User: The target is a RelE/StbE family mRNA interferase toxin of a type II toxin-antitoxin system from Methanobacterium.

Target sequence: MTFFLDVSDEAKHRLRKLKKKDPELTKRILKKFDLIIKNPYHYEVLKGDLHDARKAPVGDKYRIIFDIHEDEKSVIILLFGHRKDIYTKNELFKAFQKSKKRR

Starting antibody Fv, numbered sequentially along each chain: VH: EVQLVESGGGLVQPGGSLRLSCAASGYFLFWLLVHWVRQAPGKGLEWVGYNNFLNGETNYNEKFKGRFTISSDKSKNTAYLQMNSLRAEDTAVYYCSRYDILERKYYWGQGTLVTVSS VL: DIQMTQSPSSLSASVGDRVTITCRASQAIFKHLAWYQQKPGKAPKLLIYSASNLNTGVPSRFSGSGSGTDFTLTISSLQPEDFATYYCQEESIDSLTFGQGTKVEIK

This is the structural model for those sequences.
Amino acid sequence: MTFFLDVSDEAKHRLRKLKKKDPELTKRILKKFDLIIKNPYHYEVLKGDLHDARKAPVGDKYRIIFDIHEDEKSVIILLFGHRKDIYTKNELFKAFQKSKKRR
Amino acid sequence: EVQLVESGGGLVQPGGSLRLSCAASGYFLFWLLVHWVRQAPGKGLEWVGYNNFLNGETNYNEKFKGRFTISSDKSKNTAYLQMNSLRAEDTAVYYCSRYDILERKYYWGQGTLVTVSS
Amino acid sequence: DIQMTQSPSSLSASVGDRVTITCRASQAIFKHLAWYQQKPGKAPKLLIYSASNLNTGVPSRFSGSGSGTDFTLTISSLQPEDFATYYCQEESIDSLTFGQGTKVEIK
């Protein structure tokens, strides 16, 4: 039932930086990755340019955006960031386009 | 340099106990789980089980339930394999292994030998 | 539980031969399979991950293919240092399942 976990290049870059700056937030994000891969369809589907991608909260302020590849039983973590600005980041749309092409 | 280092192996009598350690050093982003895998002389690789550093969740190969306990200490970035009621067939090299989510591959230690003999 | 079955259990080959080892999963694992090489007294060394990606420092004579349930490791021209035991491993994030191994011996 657990999905395989993959992380976009854009999200990897952020994780490398965050691990150094804020280890506690990194642990919270990894906890949420674990919950996501165990039940990815639980989380809200996005609309518009991010159609079919999903979002998961990390506390009040942060969001993880991910895609599901049913063919590979994989969750692709696209990006994470503050809820007020993540949906406008070019990194997110770039990661999503790459994810869609890999389907 | 990123390394996983197992320690605590040695010679022990049947019925005895031994605790193995797996410490990580260097900078990397491991997934939450630490796995233990063993290999008896001349045999294949056999999964023992895992412990989740975040929530303490464990899962064991049914063969080892009741005798082996896997645990971890987040503050030391160290996992443990407690082995009780040891038998001759438990003689093996014991490895720890962890998944690096950035590189998408497992890292392995060099192993620690446990010999169970009278 | 996923079972991994390797074939053959052993084989004899000469330097320069093309060697093929197969691995079959009892249920779909898509492309989530790794290949390892192990020499006596040493820890397993990762060769291939995600079915076909060559690990850093592994010679290009090694290649992997397959998806779903059927996977193949190929050594295009066997070298003296390639005589070893090879294992496939299912790459589930929450369990490690290995094939029983394939010993490649000098003919």

Expert: The structures are models, so every effect on binding is a prediction rather than a measurement.

User: What do VH Phe30→Tyr and Glu103→Tyr do?

Expert: Phe30 grazes target Leu30, and Glu103 forms a salt bridge with target Arg16. The variant is predicted to bind more weakly and is dropped. Tyr30 spreads over target Lys19, Pro23, Thr26, Lys27 and Leu30, but Tyr103 finds no partner. The lost charge pair may outweigh the added packing.

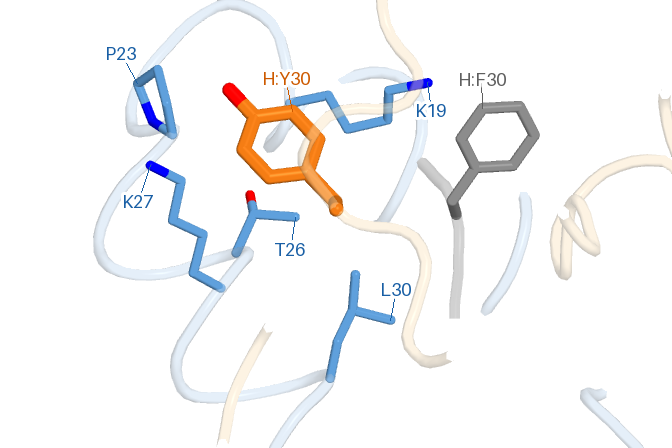
VH Phe30→Tyr near target Lys19, Thr26 and Leu30, with the old side chain gray, the new orange and target residues blue. These views use one predicted model apiece and draw its polar contacts as dashes; the text goes by what most predictions agree on, which may be fewer bonds.

User: And VH Leu33→Tyr?

Expert: Leu33 has no steady contact with the target. Predicted binding is stronger, making this the parent sequence. Tyr33 packs against target Asp34 and hydrogen-bonds to it, probably because its longer, hydroxyl-tipped side chain reaches a partner that leucine cannot.

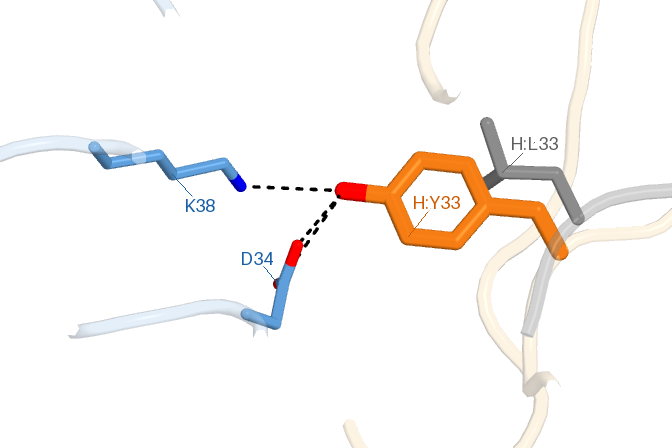
VH Leu33→Tyr with target Asp34 and Lys38.

User: What about VH Leu29→His with VL Phe30→Tyr?

Expert: Leu29 makes no lasting contact here, while VL Phe30 rests on target Asp71, Glu72 and Lys73. Predicted binding is about the same, so the parent sequence stays. His29 is also unengaged and Tyr30 covers the same residues, suggesting the hydroxyl adds little.

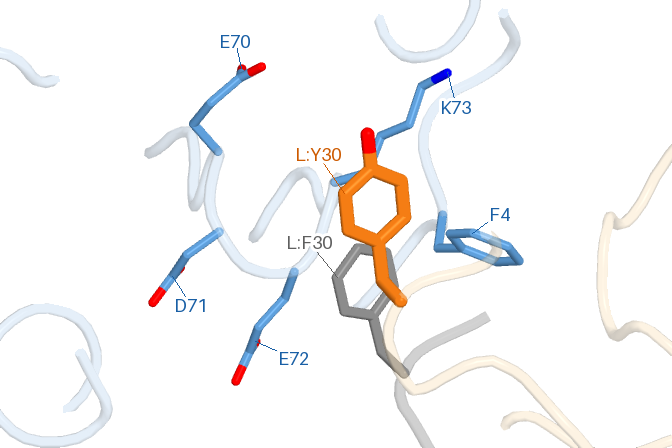
VL Phe30→Tyr beside target Asp71, Glu72 and Lys73.

User: Suppose VH Phe28 and VL Phe30 both become leucine?

Expert: The first brushes target Lys19, and the second lies along target residues 71 to 73. This variant scores below the parent sequence and is set aside. Leu28 loses contact and Leu30 keeps only target Glu72. Smaller side chains plausibly cover less surface, though neither change is isolated.

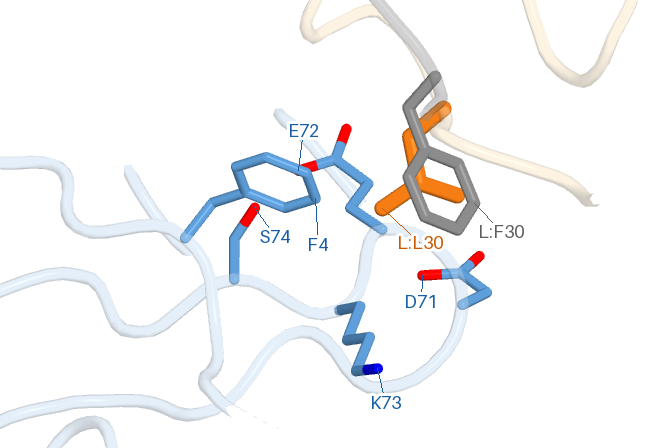
VL Phe30→Leu near target Asp71, Glu72 and Lys73.

User: How do VH Trp31→Arg and Leu102→Thr fare?

Expert: Trp31 has no steady contact in this model. Leu102 lies against target Lys12 and Arg16, with a backbone hydrogen bond to Lys12. Predicted binding is far weaker, and both are discarded. Thr102 retains Lys12 but loses Arg16, as does VH Glu103. Arg31 finds no partner, and its charge may suit this lysine-rich target poorly.

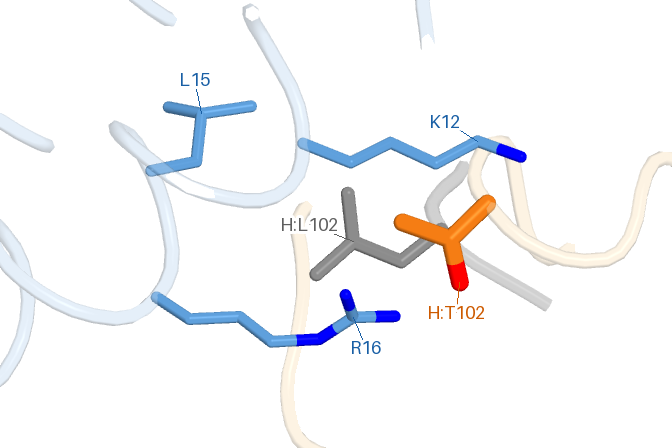
VH Leu102→Thr with target Lys12, Leu15 and Arg16.

User: What happens with VL Ile93→Leu and Asp94→Thr?

Expert: Ile93 touches target Ile37, and Asp94 hydrogen-bonds to target Thr2. The pair is predicted to bind more tightly and joins the parent sequence. Leu93 meets target Leu5, Thr94 packs against Thr2, and VH Leu29 and Trp31 gain contacts with target Leu15 and Asp34, respectively. The Fv may simply sit better overall.

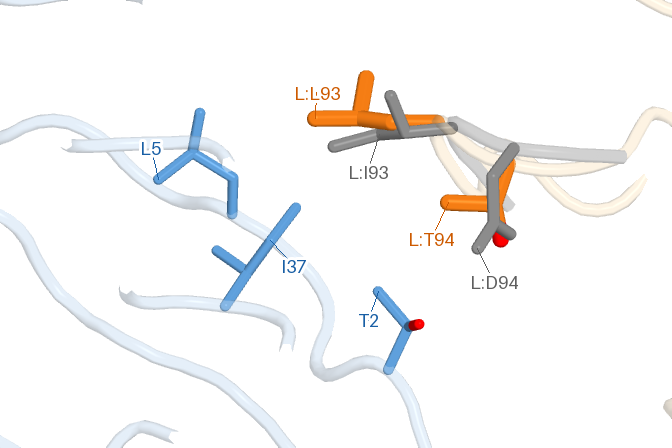
VL Ile93→Leu and Asp94→Thr with target Thr2, Leu5 and Ile37.

User: Take VH Leu54→Tyr with VL Ala28→Gln and His32→Phe.

Expert: Leu54 leans on target Lys27 and Lys31, and Ala28 is unengaged. His32 packs against target Phe4 and hydrogen-bonds to target Ser74. The variant scores far below the parent sequence, which stays. Tyr54 and Phe32 keep their neighbors, but phenylalanine cannot make that hydrogen bond. The Fv shifts, and VH Trp31 loses target Leu5 and Phe33. Either loss could contribute.

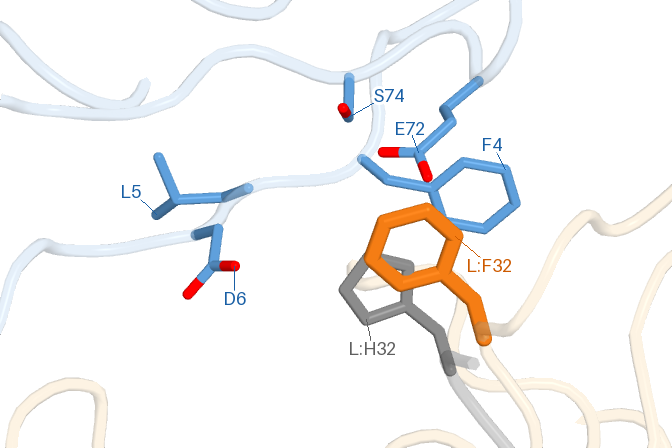
VL His32→Phe near target Phe4 and Ser74.

User: And VH Leu54→Ile and Glu57→Pro, plus VL Ile29→Leu?

Expert: Leu54 contacts those two lysines, Glu57 forms a salt bridge with target Lys38, and Ile29 skims target Phe4. Predicted binding is much weaker, so none is kept. Ile54 holds only target Lys31, Pro57 loses the bridge, and Leu29 still skims Phe4. The binder moves and VH Trp31 again loses its hydrophobic partners, which likely adds to the cost.

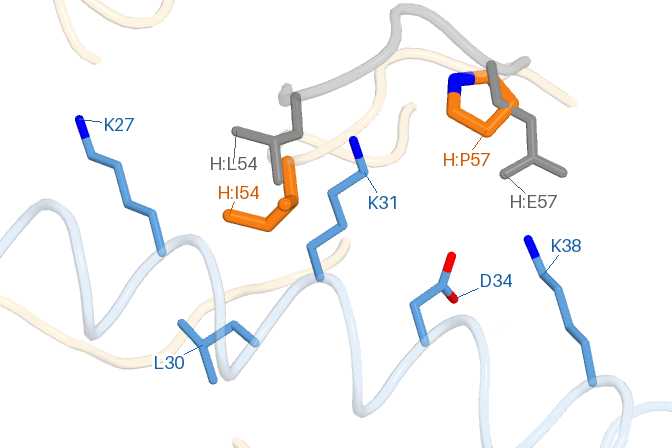
VH Leu54→Ile and Glu57→Pro with target Lys27, Lys31 and Lys38.

User: What does VH Trp31→Phe do alone?

Expert: Trp31 now sits against target Leu5, Leu30, Phe33 and Asp34. The variant is predicted to bind more weakly and is not adopted. Phe31 makes no steady contact, suggesting that the smaller ring fails to settle on this patch with the loop as it stands.

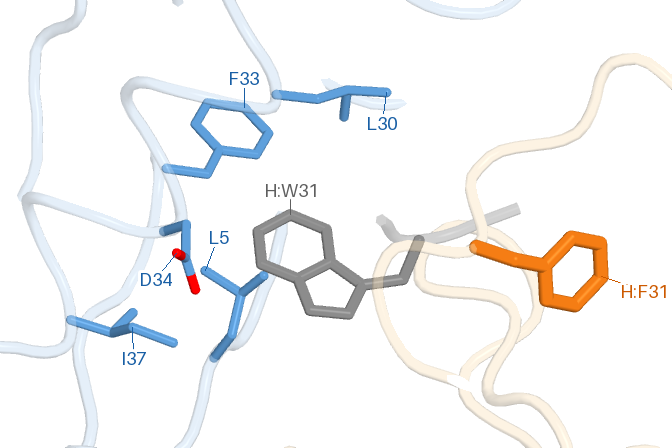
VH Trp31→Phe with target Leu5, Leu30, Phe33 and Asp34.

User: How about VH Tyr33→Pro?

Expert: Tyr33 hydrogen-bonds to target Asp34 and Lys38. With proline, the variant scores far below the parent sequence and is rejected. Both bonds vanish, and VH Leu29 and Trp31 lose packing too, so proline may also distort the first heavy-chain loop, CDR-H1.

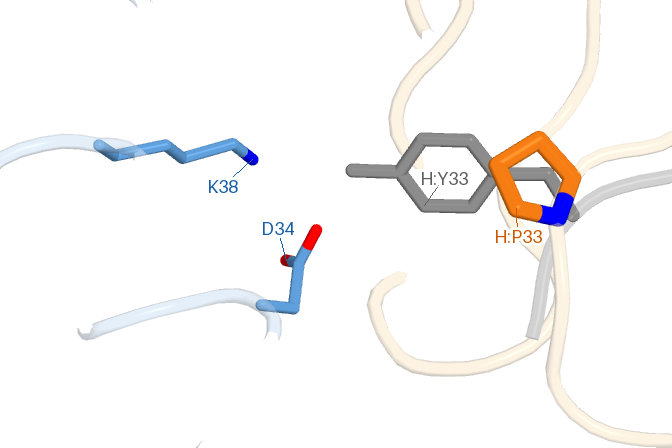
VH Tyr33→Pro near target Asp34 and Lys38.

User: What of VH Phe28→Leu and Leu32→Pro with VL Ser95→Ile?

Expert: Phe28 grazes target Lys19, Leu32 contacts target Leu30 and Asp34, and Ser95 has no steady partner. Predicted binding is stronger, and all three enter the parent sequence. The new residues touch little, although VH Leu54 gains target Leu30. Contacts do not explain the result well; proline might favor a useful loop shape.

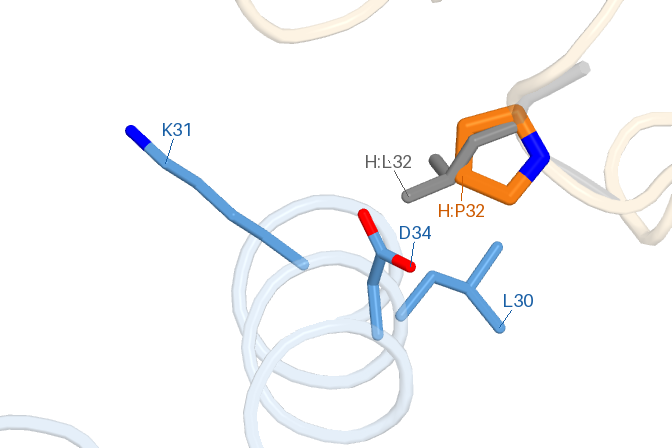
VH Leu32→Pro with target Leu30, Lys31 and Asp34.

User: And VH Pro32→Ile with Leu54→Pro?

Expert: Pro32 brushes target Leu30, while Leu54 spans target Lys27, Leu30 and Lys31. This pair is predicted to bind far more weakly and is dropped. Ile32 reaches target Leu30 and Asp34, but Pro54 keeps only Lys31, and VH Leu29 and Trp31 lose contacts. Extra packing at one position apparently cannot offset the wider disruption.

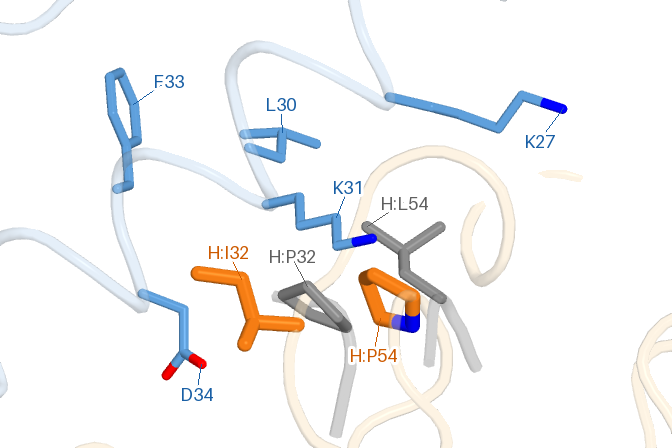
VH Pro32→Ile and Leu54→Pro with target Lys27, Leu30, Lys31 and Asp34.

User: What follows from VH Tyr33→Leu and Asn52→His?

Expert: Both original residues hydrogen-bond to target Asp34, and Tyr33 also bonds to target Lys38. The variant scores below the parent sequence, which is retained. His52 preserves its bond while Leu33 loses contact, making the missing tyrosine the likelier cause.

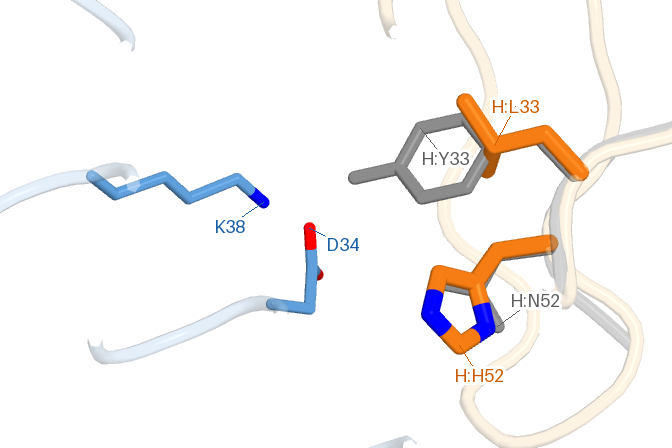
VH Tyr33→Leu and Asn52→His near target Asp34 and Lys38.

User: How does VH Trp31→Phe do alongside Phe53→Pro?

Expert: Trp31 covers target Leu5, Phe33, Asp34 and Ile37, and Phe53 has no steady contact. The combination is predicted to bind more tightly and becomes the parent sequence. This time Phe31 holds the whole patch, while Pro53 stays unengaged. VH Pro53, or the Pro32 acquired since phenylalanine was last tried, may help position the ring.

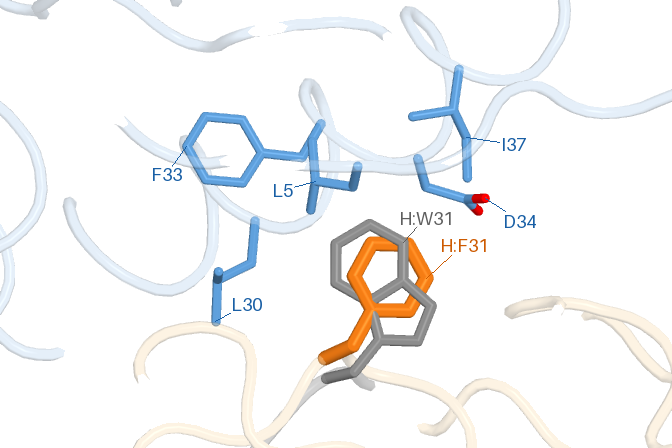
VH Trp31→Phe with target Leu5, Phe33, Asp34 and Ile37.

User: What about VH Ile101→Phe?

Expert: Ile101 touches target Leu5. Predicted binding is weaker, so isoleucine stays. Phe101 adds target Val7, Leu15, Leu30 and Phe33, but VH Phe31 loses Phe33 and VL Leu93 loses target Ile37. The bulkier ring may compete with its neighbors for the same surface.

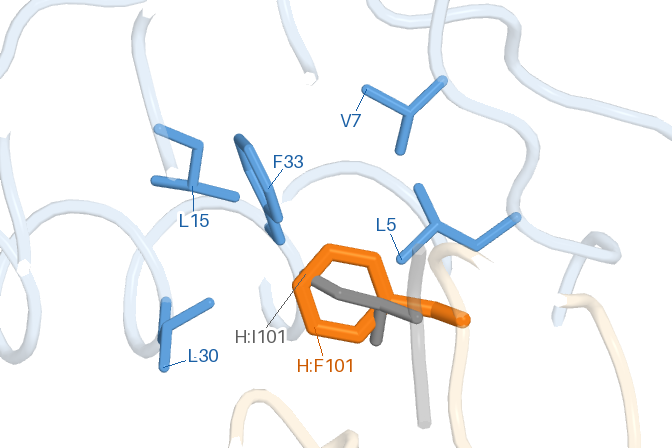
VH Ile101→Phe among target Leu5, Val7, Leu15, Leu30 and Phe33.

User: And VH Phe31→Trp with Glu57→Gln?

Expert: Phe31 occupies its patch, and Glu57 pairs with target Lys38 while lying near the like-charged target Asp34. The variant scores below the parent sequence and is not kept. Trp31 makes the same contacts, but Gln57 only grazes Lys38. The lost salt bridge is a plausible cause, though the ring swap could contribute.

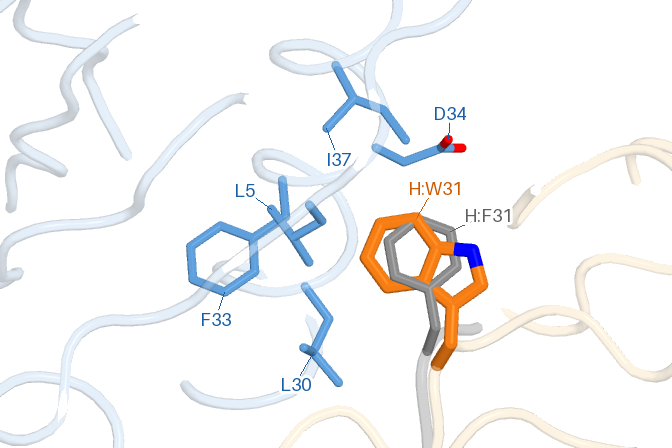
VH Phe31→Trp with target Leu5, Phe33, Asp34 and Ile37.

User: What do VH Leu102→Ile and VL Phe30→Leu do?

Expert: Leu102 contacts target Lys12 and Arg16, and VL Phe30 now touches only target Glu72. Predicted binding is essentially unchanged, and the parent sequence stands. Ile102 loses Arg16 but keeps its backbone bond to Lys12, while Leu30 still reaches Glu72. Both positions seem to tolerate these hydrophobic swaps here.

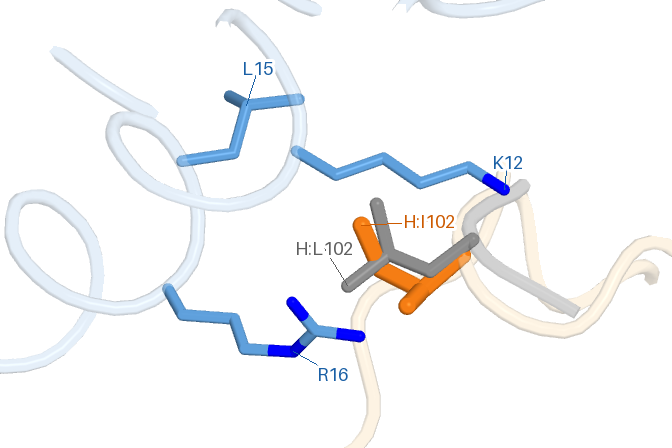
VH Leu102→Ile beside target Lys12, Leu15 and Arg16.

User: And VH Phe31→Asn?

Expert: Phe31 packs against target Leu5, Phe33, Asp34 and Ile37. Predicted binding is far weaker, so phenylalanine remains. Asn31 holds none of them, and VH Leu29 and Pro32 lose contacts too. A small polar side chain probably cannot anchor the loop on this largely hydrophobic patch.

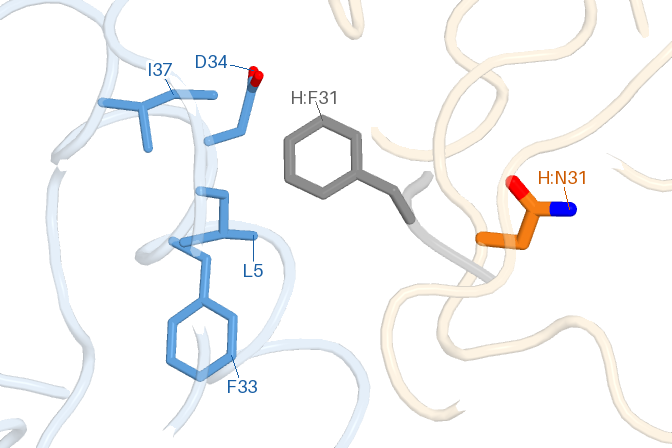
VH Phe31→Asn with target Leu5, Phe33, Asp34 and Ile37.

User: Which design is best overall, and what does this target want?

Expert: The variant that introduces VH Trp31→Phe with Phe53→Pro is best, and is predicted to bind far more tightly than the start. It also carries VH Phe28→Leu, Leu32→Pro and Leu33→Tyr, and VL Ile93→Leu, Asp94→Thr and Ser95→Ile.

Its sequence: VH: EVQLVESGGGLVQPGGSLRLSCAASGYLLFFPYVHWVRQAPGKGLEWVGYNNPLNGETNYNEKFKGRFTISSDKSKNTAYLQMNSLRAEDTAVYYCSRYDILERKYYWGQGTLVTVSS VL: DIQMTQSPSSLSASVGDRVTITCRASQAIFKHLAWYQQKPGKAPKLLIYSASNLNTGVPSRFSGSGSGTDFTLTISSLQPEDFATYYCQEESLTILTFGQGTKVEIK

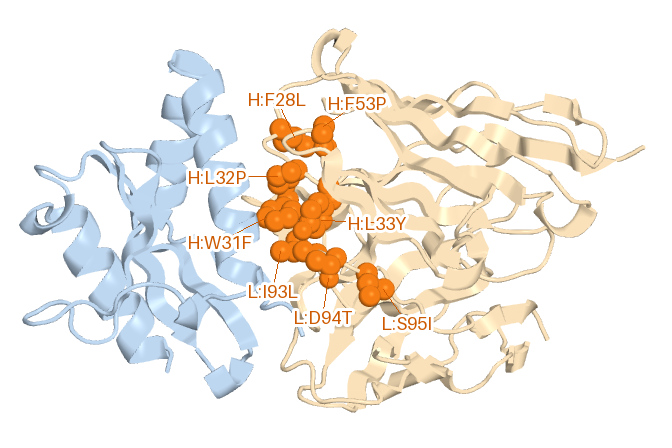
The final complex, target pale blue and binder pale orange, with side chains that differ from the start as orange spheres.

The predictions favor an aromatic ring at VH 31 against target Leu5, Phe33 and Ile37, with the choice of ring depending on the surrounding loops. Beside it, they favor VH Tyr33 hydrogen-bonding to target Asp34 and Lys38, and an acidic VH 57 paired with Lys38.

Around this core, the best model places aliphatic side chains at VH 29, 54, 101 and 102 and VL 93. VH Asn52 bonds to target Asp34, VH Arg104 pairs with target Asp6, and VL His32 bonds to target Ser74.

The predictions argue against polar residues at VH 31, losing Tyr33 and a bulky ring at VH 101. Proline depends on position, appearing in improved variants at VH 32 and 53 but in much poorer ones at VH 33, 54 and 57. Above all, they disfavor gaining contacts at the expense of those VH 31 makes.